The target is an acetyltransferase (GNAT) family protein from Arthrobacter.

Target sequence: MGVRAREKFTRQIVRFAVLGREVNGFALTVDGGECVARLAMLALQPHKSSQGGGRALLADALLRASEAGYRRFELQVREGNTKAIRLYESAGLTQVGLREDHPLGGLPMLTFACCLV

Starting minibinder: MKKFKSREEAEEFLDKLEEYYYKNGEPVKIGQLGNKVVYWDPEEQKPYLLDLETGEVTELERFL

Predicted complex (target, then binder):
């Protein structure tokens, strides 16, 4: 796993999926308050997403949040984003919430979380 | 496909994007490792990878 952190901006954890010198994607974790780390972005180059890059980035983000002293890891994802939800479940996150954002449409926003040691 | 004409042009774009995030009180969705920059474009609602050496911009597949 060639993942690196860059904390250019206060209270952010930015992780890159790096293979040699190539950046394959990134994960952005921010401070969610109350010892919660919140995954704000997870994105990969399209040809890398089917090779476990997303799981590697997510696993690294979880580890670094734990090392930074966070006690809980959270993210939000639209219901119906099945690929992402399967990824989060495979990493040990479970659904802990659901929110309707708009009376006019759209699928609910699901909150997934896990405890960090 | 987007490509910046120079490193200076790309850096000016990133400065304005960073200012946008600060002014709107949002988490700054820009990260850099060496000459590679990842960012979220709030107008397009898309994540990108920018190579500061070549000026090339590649759209990423988002999972959130």
């Amino acid at each position: 796993m060639g993942v690196r952190a860059r904390e250019k901006f206060t209270r952010q954890i930015v992780r890159f999926a790096v293979l040699g010198r190539e950046v394959n994607g990134f994960a952005l974790t921010v401070d969610g308050g109350e010892c919660v780390a919140r995954l704000a972005m997870l994105a990969l180059q399209p040809h890398k997403s089917s090779q476990g890059g997303g799981r590697a980035l997510l696993a690294d983000a979880l580890l670094r949040a734990s090392e930074a002293g966070y006690r809980r890891f959270e993210l939000q994802v639209r219901e119906g984003n099945t690929k992402a939800i399967r990824l989060y479940e495979s990493a040990g996150l479970t659904q802990v919430g659901l929110r309707e954002d708009h009376p006019l449409g759209g699928l609910p926003m699901l909150t997934f979380a896990c405890c960090l040691v | 496909m987007k490509k910046f004409k120079s490193r200076e042009e790309a850096e000016e774009f990133l400065d304005k994007l960073e200012e946008y995030y600060y002014k709107n009180g949002e988490p700054v969705k820009i990260g850099q490792l060496g000459n590679k920059v990842v960012y979220w474009d709030p107008e397009e609602q898309k994540p990108y990878l920018l190579d500061l050496e070549t000026g090339e911009v590649t759209e990423l597949e988002r999972f959130l």

Every structure and every effect on binding described here comes from computation, not experiment.

Do E18S and E61Q together improve recognition of the target?

Result: No, predicted recognition is about the same, and the starting design remains the incumbent, the best so far. Binder Ser18 gives up a glancing contact with target Phe9. Binder Gln61 keeps the hydrogen bonds to target Leu44 and Ser49 but loses the salt bridge to Lys83, which suggests that this charge pair is dispensable.

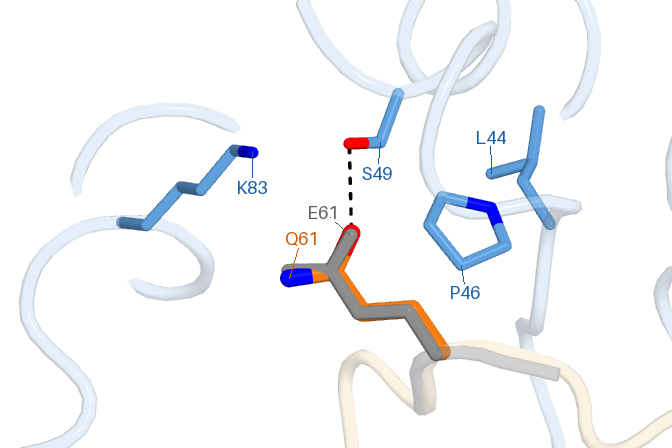
E61Q, with the old side chain gray, the new one orange, and target Leu44, Pro46, Ser49 and Lys83 blue. In every panel, a dashed line is a polar contact in that particular model; the discussion ignores those that don't recur across predictions.

Would the V38F variant be expected to bind less well than the incumbent?

Result: No, comparable binding is predicted, so valine stays. On the binder's second strand, Val38 touches target Phe16 and Phe26. The larger ring also reaches Val23 and Gly25, but binder Leu49 loses Val23, so the contacts may simply be redistributed.

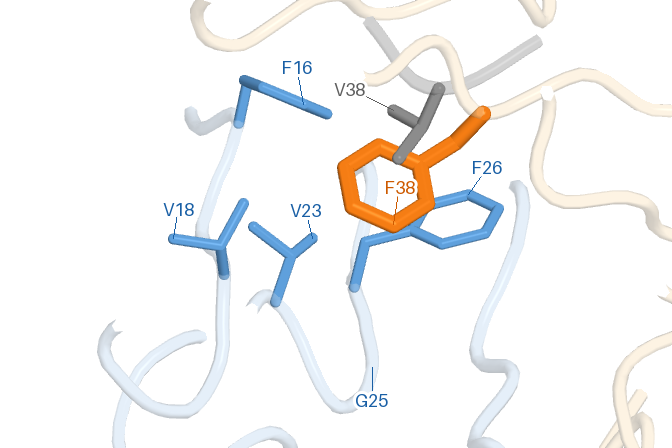
V38F beside target Phe16, Val18, Val23, Gly25 and Phe26.

How do L60D and F63V alter the way the binder recognises the target?

Result: Predicted recognition is essentially unchanged, and neither mutation is kept. In the binder's tail, Asp60 loses target Ala43, while Val63 gives up most of the phenylalanine's packing. The pose shifts, and new contacts, including a salt bridge from binder Asp15 to target Lys8, may compensate.

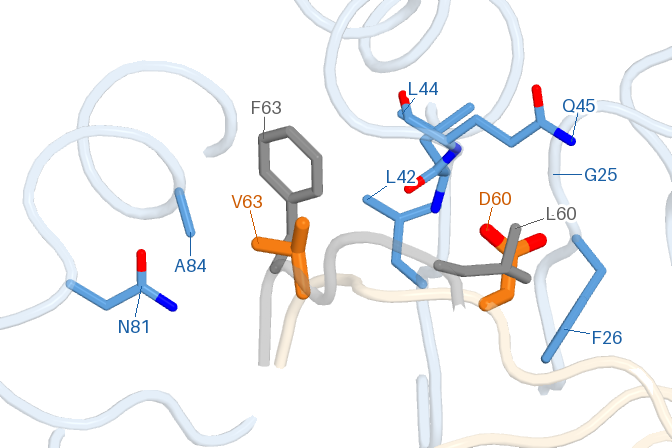
L60D and F63V with target Phe26, Leu42, Leu44, Gln45, Asn81 and Ala84.

Is the L33Y variant predicted to bind more tightly than the incumbent?

Result: Yes, it is predicted to bind more tightly and becomes the incumbent. On the binder's first strand, Leu33 rests against target Arg4 and Phe16. Tyrosine keeps Phe16 and trades Arg4 for Val18 and Val23. Its broad ring probably covers this hydrophobic patch better.

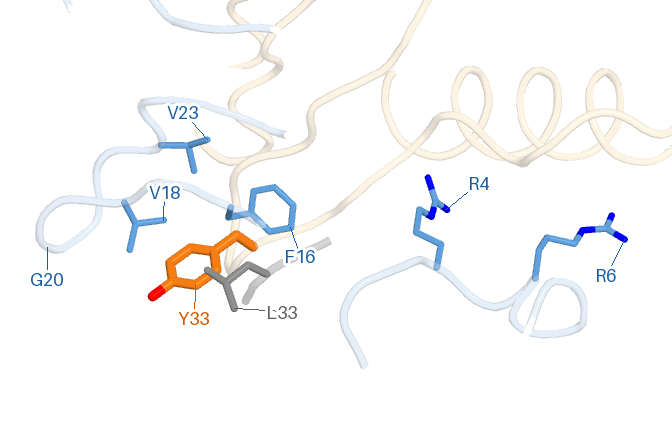
L33Y near target Arg4, Phe16, Val18 and Val23.

What would you expect if K36R were applied to the binder?

Result: Much weaker binding is expected, so lysine stays. Both side chains touch target Val23 from the binder's second strand, but binder Tyr33 now loses that valine. The charge is preserved, so the bulkier guanidinium group may be disturbing its neighbour's packing.

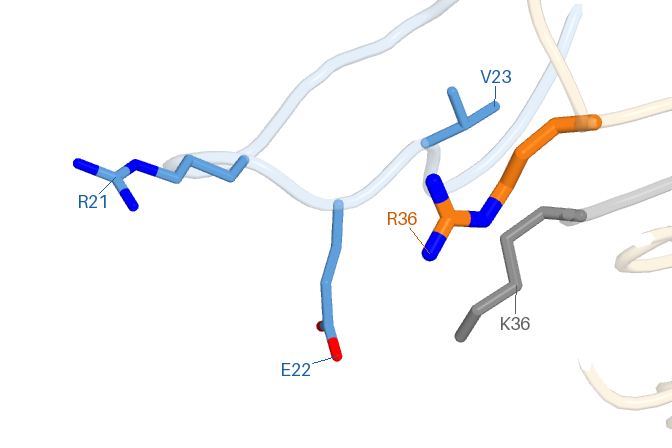
K36R beside target Arg21, Glu22 and Val23.

Does L14D improve recognition of the target?

Result: No, predicted recognition worsens, and the mutation is dropped. Neither residue at this binder helix position touches the target steadily. Yet the pose shifts, and binder Pro27, Val28 and Lys29 lose target Val30, Phe9 and Leu28, respectively. Replacing a hydrophobic side chain with a charge may unsettle the binder's own packing.

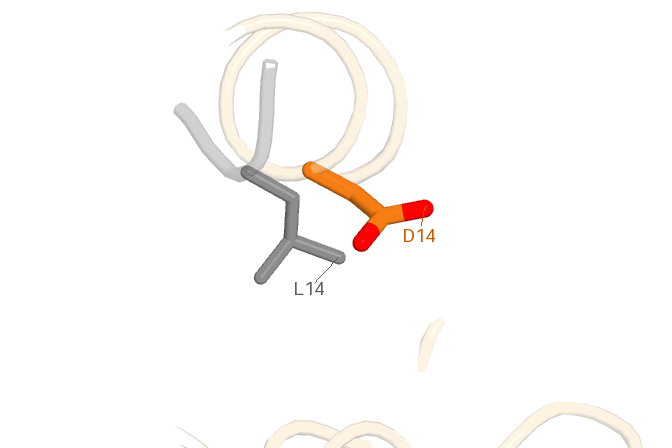
L14D, with the old binder laid onto the new pose and no target residue close enough to draw.

Would the variant carrying L14F and W40M be expected to bind less well than the incumbent?

Result: Yes, far weaker binding is predicted, and the incumbent stands. Binder Phe14 makes no steady target contact, and Met40, on the second strand, meets target Met41 as tryptophan does. The pose shifts and the same loop contacts disappear as with L14D. That casts suspicion on position 14, although the two mutations cannot be separated.

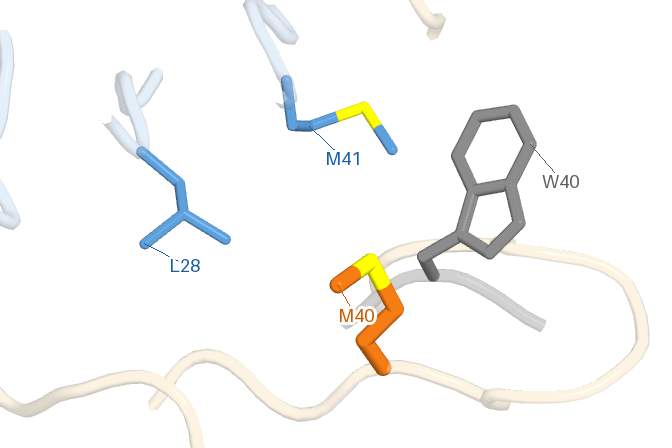
W40M with target Leu28 and Met41.

How do E18A and V28P alter recognition?

Result: Predicted recognition improves, and both mutations join the incumbent. In the binder's helix, Ala18 loses glutamate's hydrogen bonds to the backbone of target Ala5 and Arg6. In the loop, Val28 touches target Phe9 and makes a backbone hydrogen bond to Gln12, whereas proline only grazes target Gln12 and Leu28. Meanwhile, binder Tyr22 and Pro27 pick up Phe9. Alanine favors helices and proline stiffens loops, so either could help indirectly.

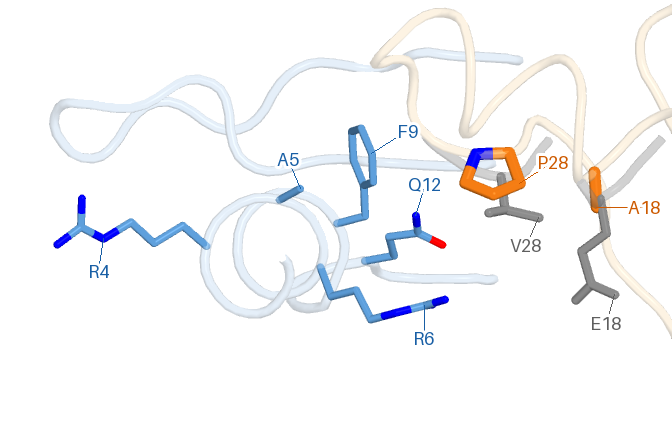
E18A and V28P near target Ala5, Arg6, Phe9 and Gln12.

Is the E61Y variant predicted to bind more tightly than the incumbent?

Result: No, it is modelled to bind less tightly, so glutamate stays. Binder Tyr61 keeps the backbone pairing with target Leu44 and lies against Ser49 and Lys83, but without the hydrogen bond or salt bridge. Since the Gln61 variant tolerates losing that bridge, bulk is the likelier problem. Binder Arg62 and Leu64 also lose backbone hydrogen bonds to the target.

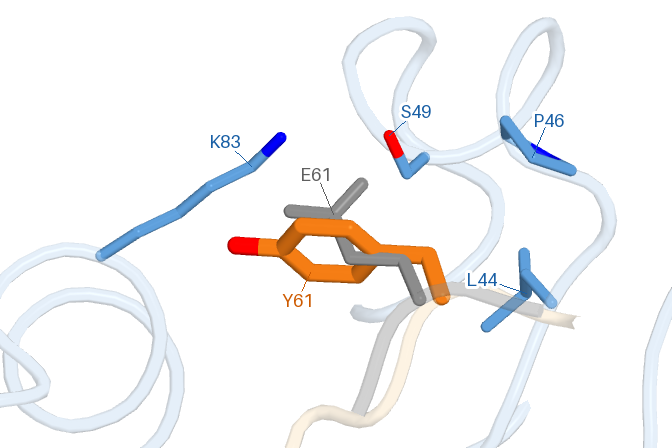
E61Y beside target Leu44, Pro46, Ser49 and Lys83.

What would you expect from applying R62N?

Result: Stronger binding is expected, and this variant becomes the incumbent. Either residue in the binder's tail bonds to target Asn81 through its backbone, so the local contacts do not explain the gain. It may arise elsewhere: binder Lys36 forms a salt bridge with target Glu22, and binder Gln45 settles against target His102 and Pro103.

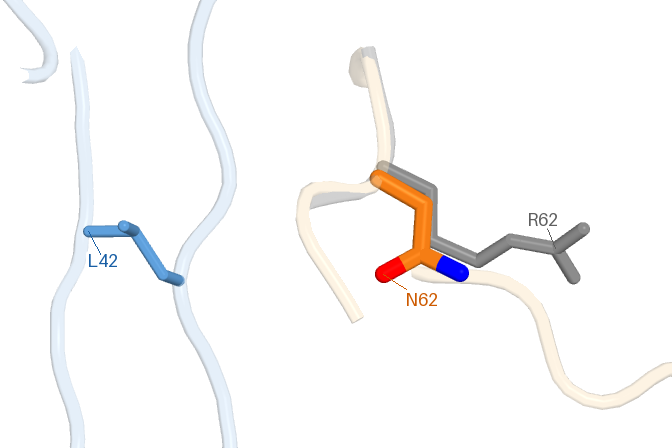
R62N near target Leu42.

Does K29W confer improved recognition?

Result: No, computed recognition worsens, and lysine is retained. In the binder's loop, tryptophan keeps target Leu28 and adds Ala40, but binder Gln45 loses target His102, Pro103 and Leu104. The extra local packing seems not to repay that loss.

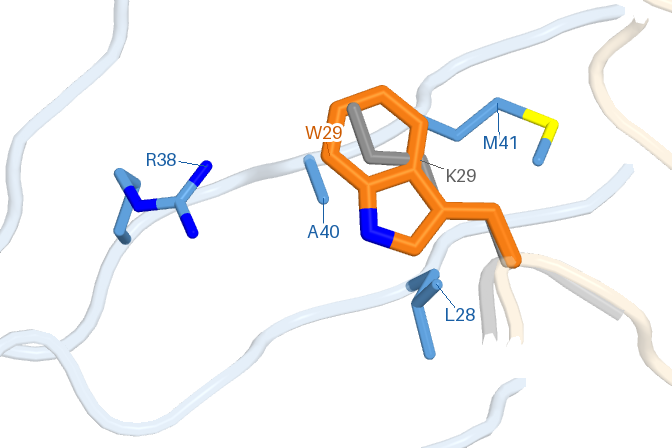
K29W with target Leu28, Arg38, Ala40 and Met41.

Would the variant with D15S and E61M be expected to bind less well than the incumbent?

Result: No, comparable binding is predicted, and neither mutation is carried forward. Binder helix position 15 has no steady target contact either way. Binder Met61 preserves the backbone pairing with target Leu44 and lies against Pro46 and Ser49. Again, the salt bridge to target Lys83 looks optional.

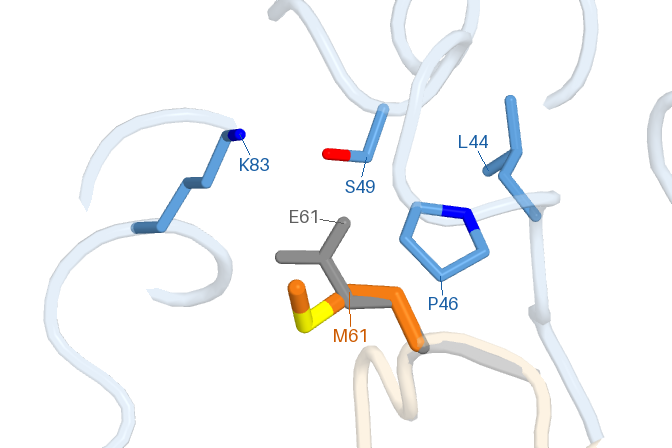
E61M beside target Leu44, Pro46, Ser49 and Lys83.

How does L60Q change the way the binder recognises the target?

Result: Predicted recognition worsens sharply, so leucine stays. Binder Leu60 sits against target Ala43, Leu44 and Gln45. Glutamine trades Ala43 for Phe26 and hydrogen bonds to the backbone of target Gln45. Farther away, binder Tyr33 loses target Val23, and binder Lys36 loses its salt bridge. Those losses may matter more than polarity itself, since aspartate is tolerated here alongside F63V in a shifted pose.

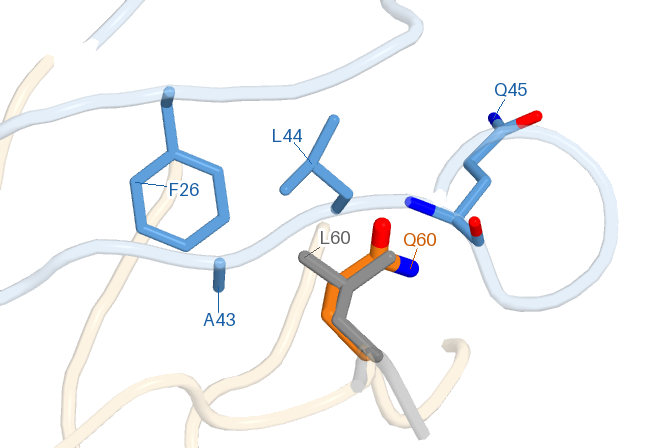
L60Q with target Phe26, Ala43, Leu44 and Gln45.

Is the variant with K36N and F63I modelled to bind more tightly than the incumbent?

Result: No, it is predicted to bind far less tightly and is set aside. Binder Asn36 touches target Phe16 instead of Glu22 and Val23. Binder Ile63 keeps its backbone hydrogen bonds but no longer reaches target Ser49 or the helical residues Lys83, Ala84 and Leu87. Either mutation could be responsible.

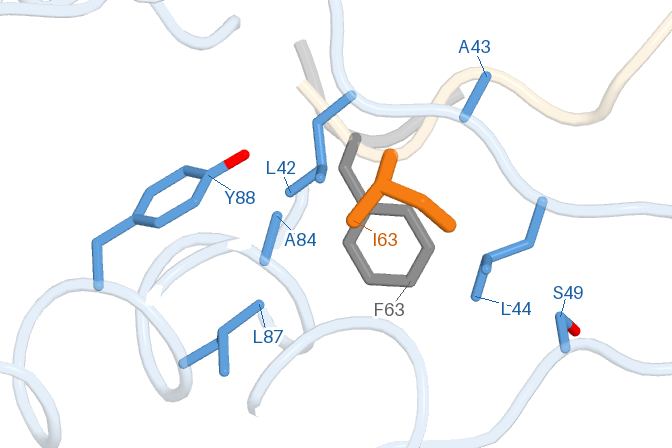
F63I among target Leu42, Leu44, Ser49, Ala84, Leu87 and Tyr88.

What would you expect if K36V and F63V were applied together?

Result: Much weaker binding is expected, and the incumbent holds. Binder Val36 still touches target Val23 but cannot form the salt bridge with Glu22. Binder Val63 retains target Leu42 and Leu44 while losing the helix. The earlier tolerance of F63V points toward position 36, but that variant has a different background and pose.

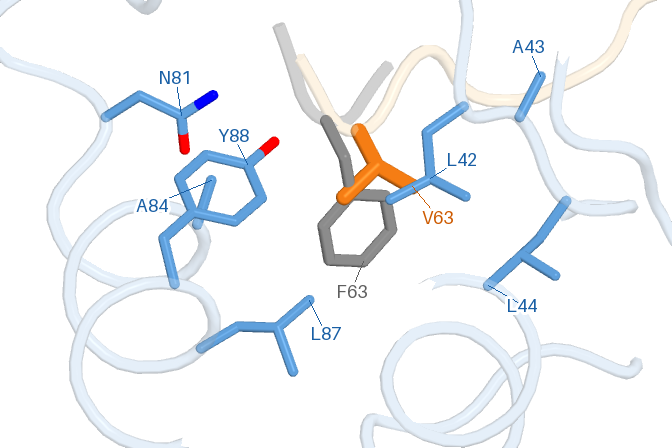
F63V among target Leu42, Leu44, Asn81, Ala84, Leu87 and Tyr88.

Does V38L improve recognition of the target?

Result: No, predicted recognition worsens greatly, and valine stays. Binder Leu38 adds target Phe16, Val23 and Gly25 to valine's contact with Phe26. Phenylalanine reaches the same residues harmlessly in the starting design, so these contacts alone do not explain the drop. With binder Tyr33 present, the patch may be crowded. Binder Lys36 also loses target Glu22, and binder Gln45 loses target His102 and Pro103.

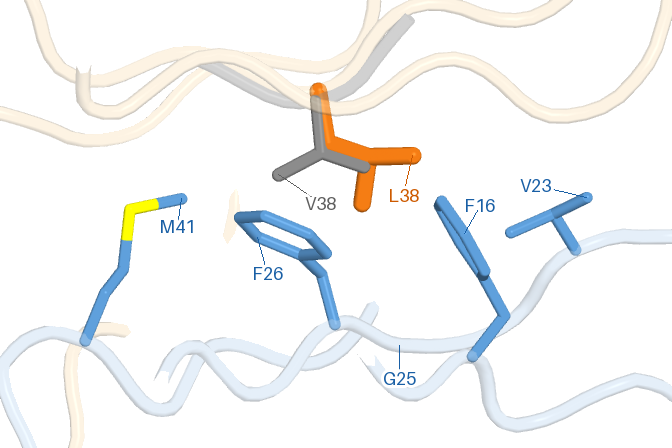
V38L beside target Phe16, Val23, Gly25, Phe26 and Met41.

The best variant overall carries E18A, V28P, L33Y and R62N. It is predicted to bind far better than the start, and its interface is modelled with confidence.

Final sequence: MKKFKSREEAEEFLDKLAEYYYKNGEPPKIGQYGNKVVYWDPEEQKPYLLDLETGEVTELENFL

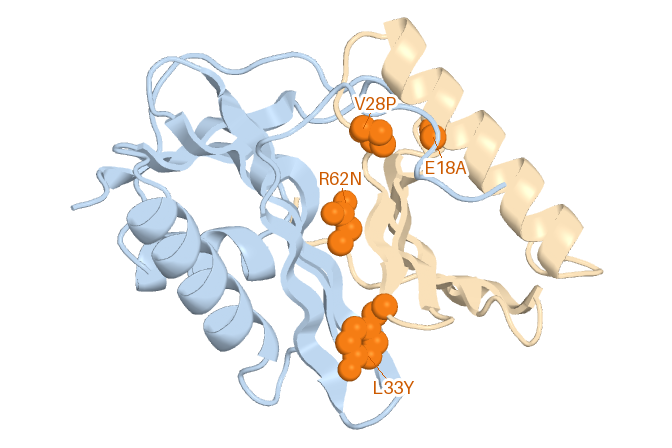
The final complex, with the target pale blue, the binder pale orange and side chains that differ from the start as orange spheres.

So what does this target want from a binder? The predictions favor an aromatic ring at binder position 33, covering target Phe16, Val18 and Val23. Beside it, they favor a compact Val38 against target Phe26, and Lys36 spanning target Glu22 and Val23.

In the binder's tail, they favor backbone hydrogen bonds from positions 61 and 63 to target Leu44 and Leu42. Binder Leu60 supplies hydrophobic packing, Phe63 reaches the target helix, and asparagine is preferred to arginine at 62. Position 61 appears to accept flexible side chains, charged or not. Elsewhere, binder Ala18 and Pro28 are favored as a pair, with Tyr22, Pro27 and Pro28 gathered around target Phe9.

The predictions argue against replacing binder Lys36, even with arginine, or disturbing Leu14, despite its lack of steady target contact. They also disfavor tryptophan at 29, leucine at 38, glutamine at 60 and tyrosine at 61. Several of these gain a contact locally while others vanish across the interface, so judge each mutation by the whole complex.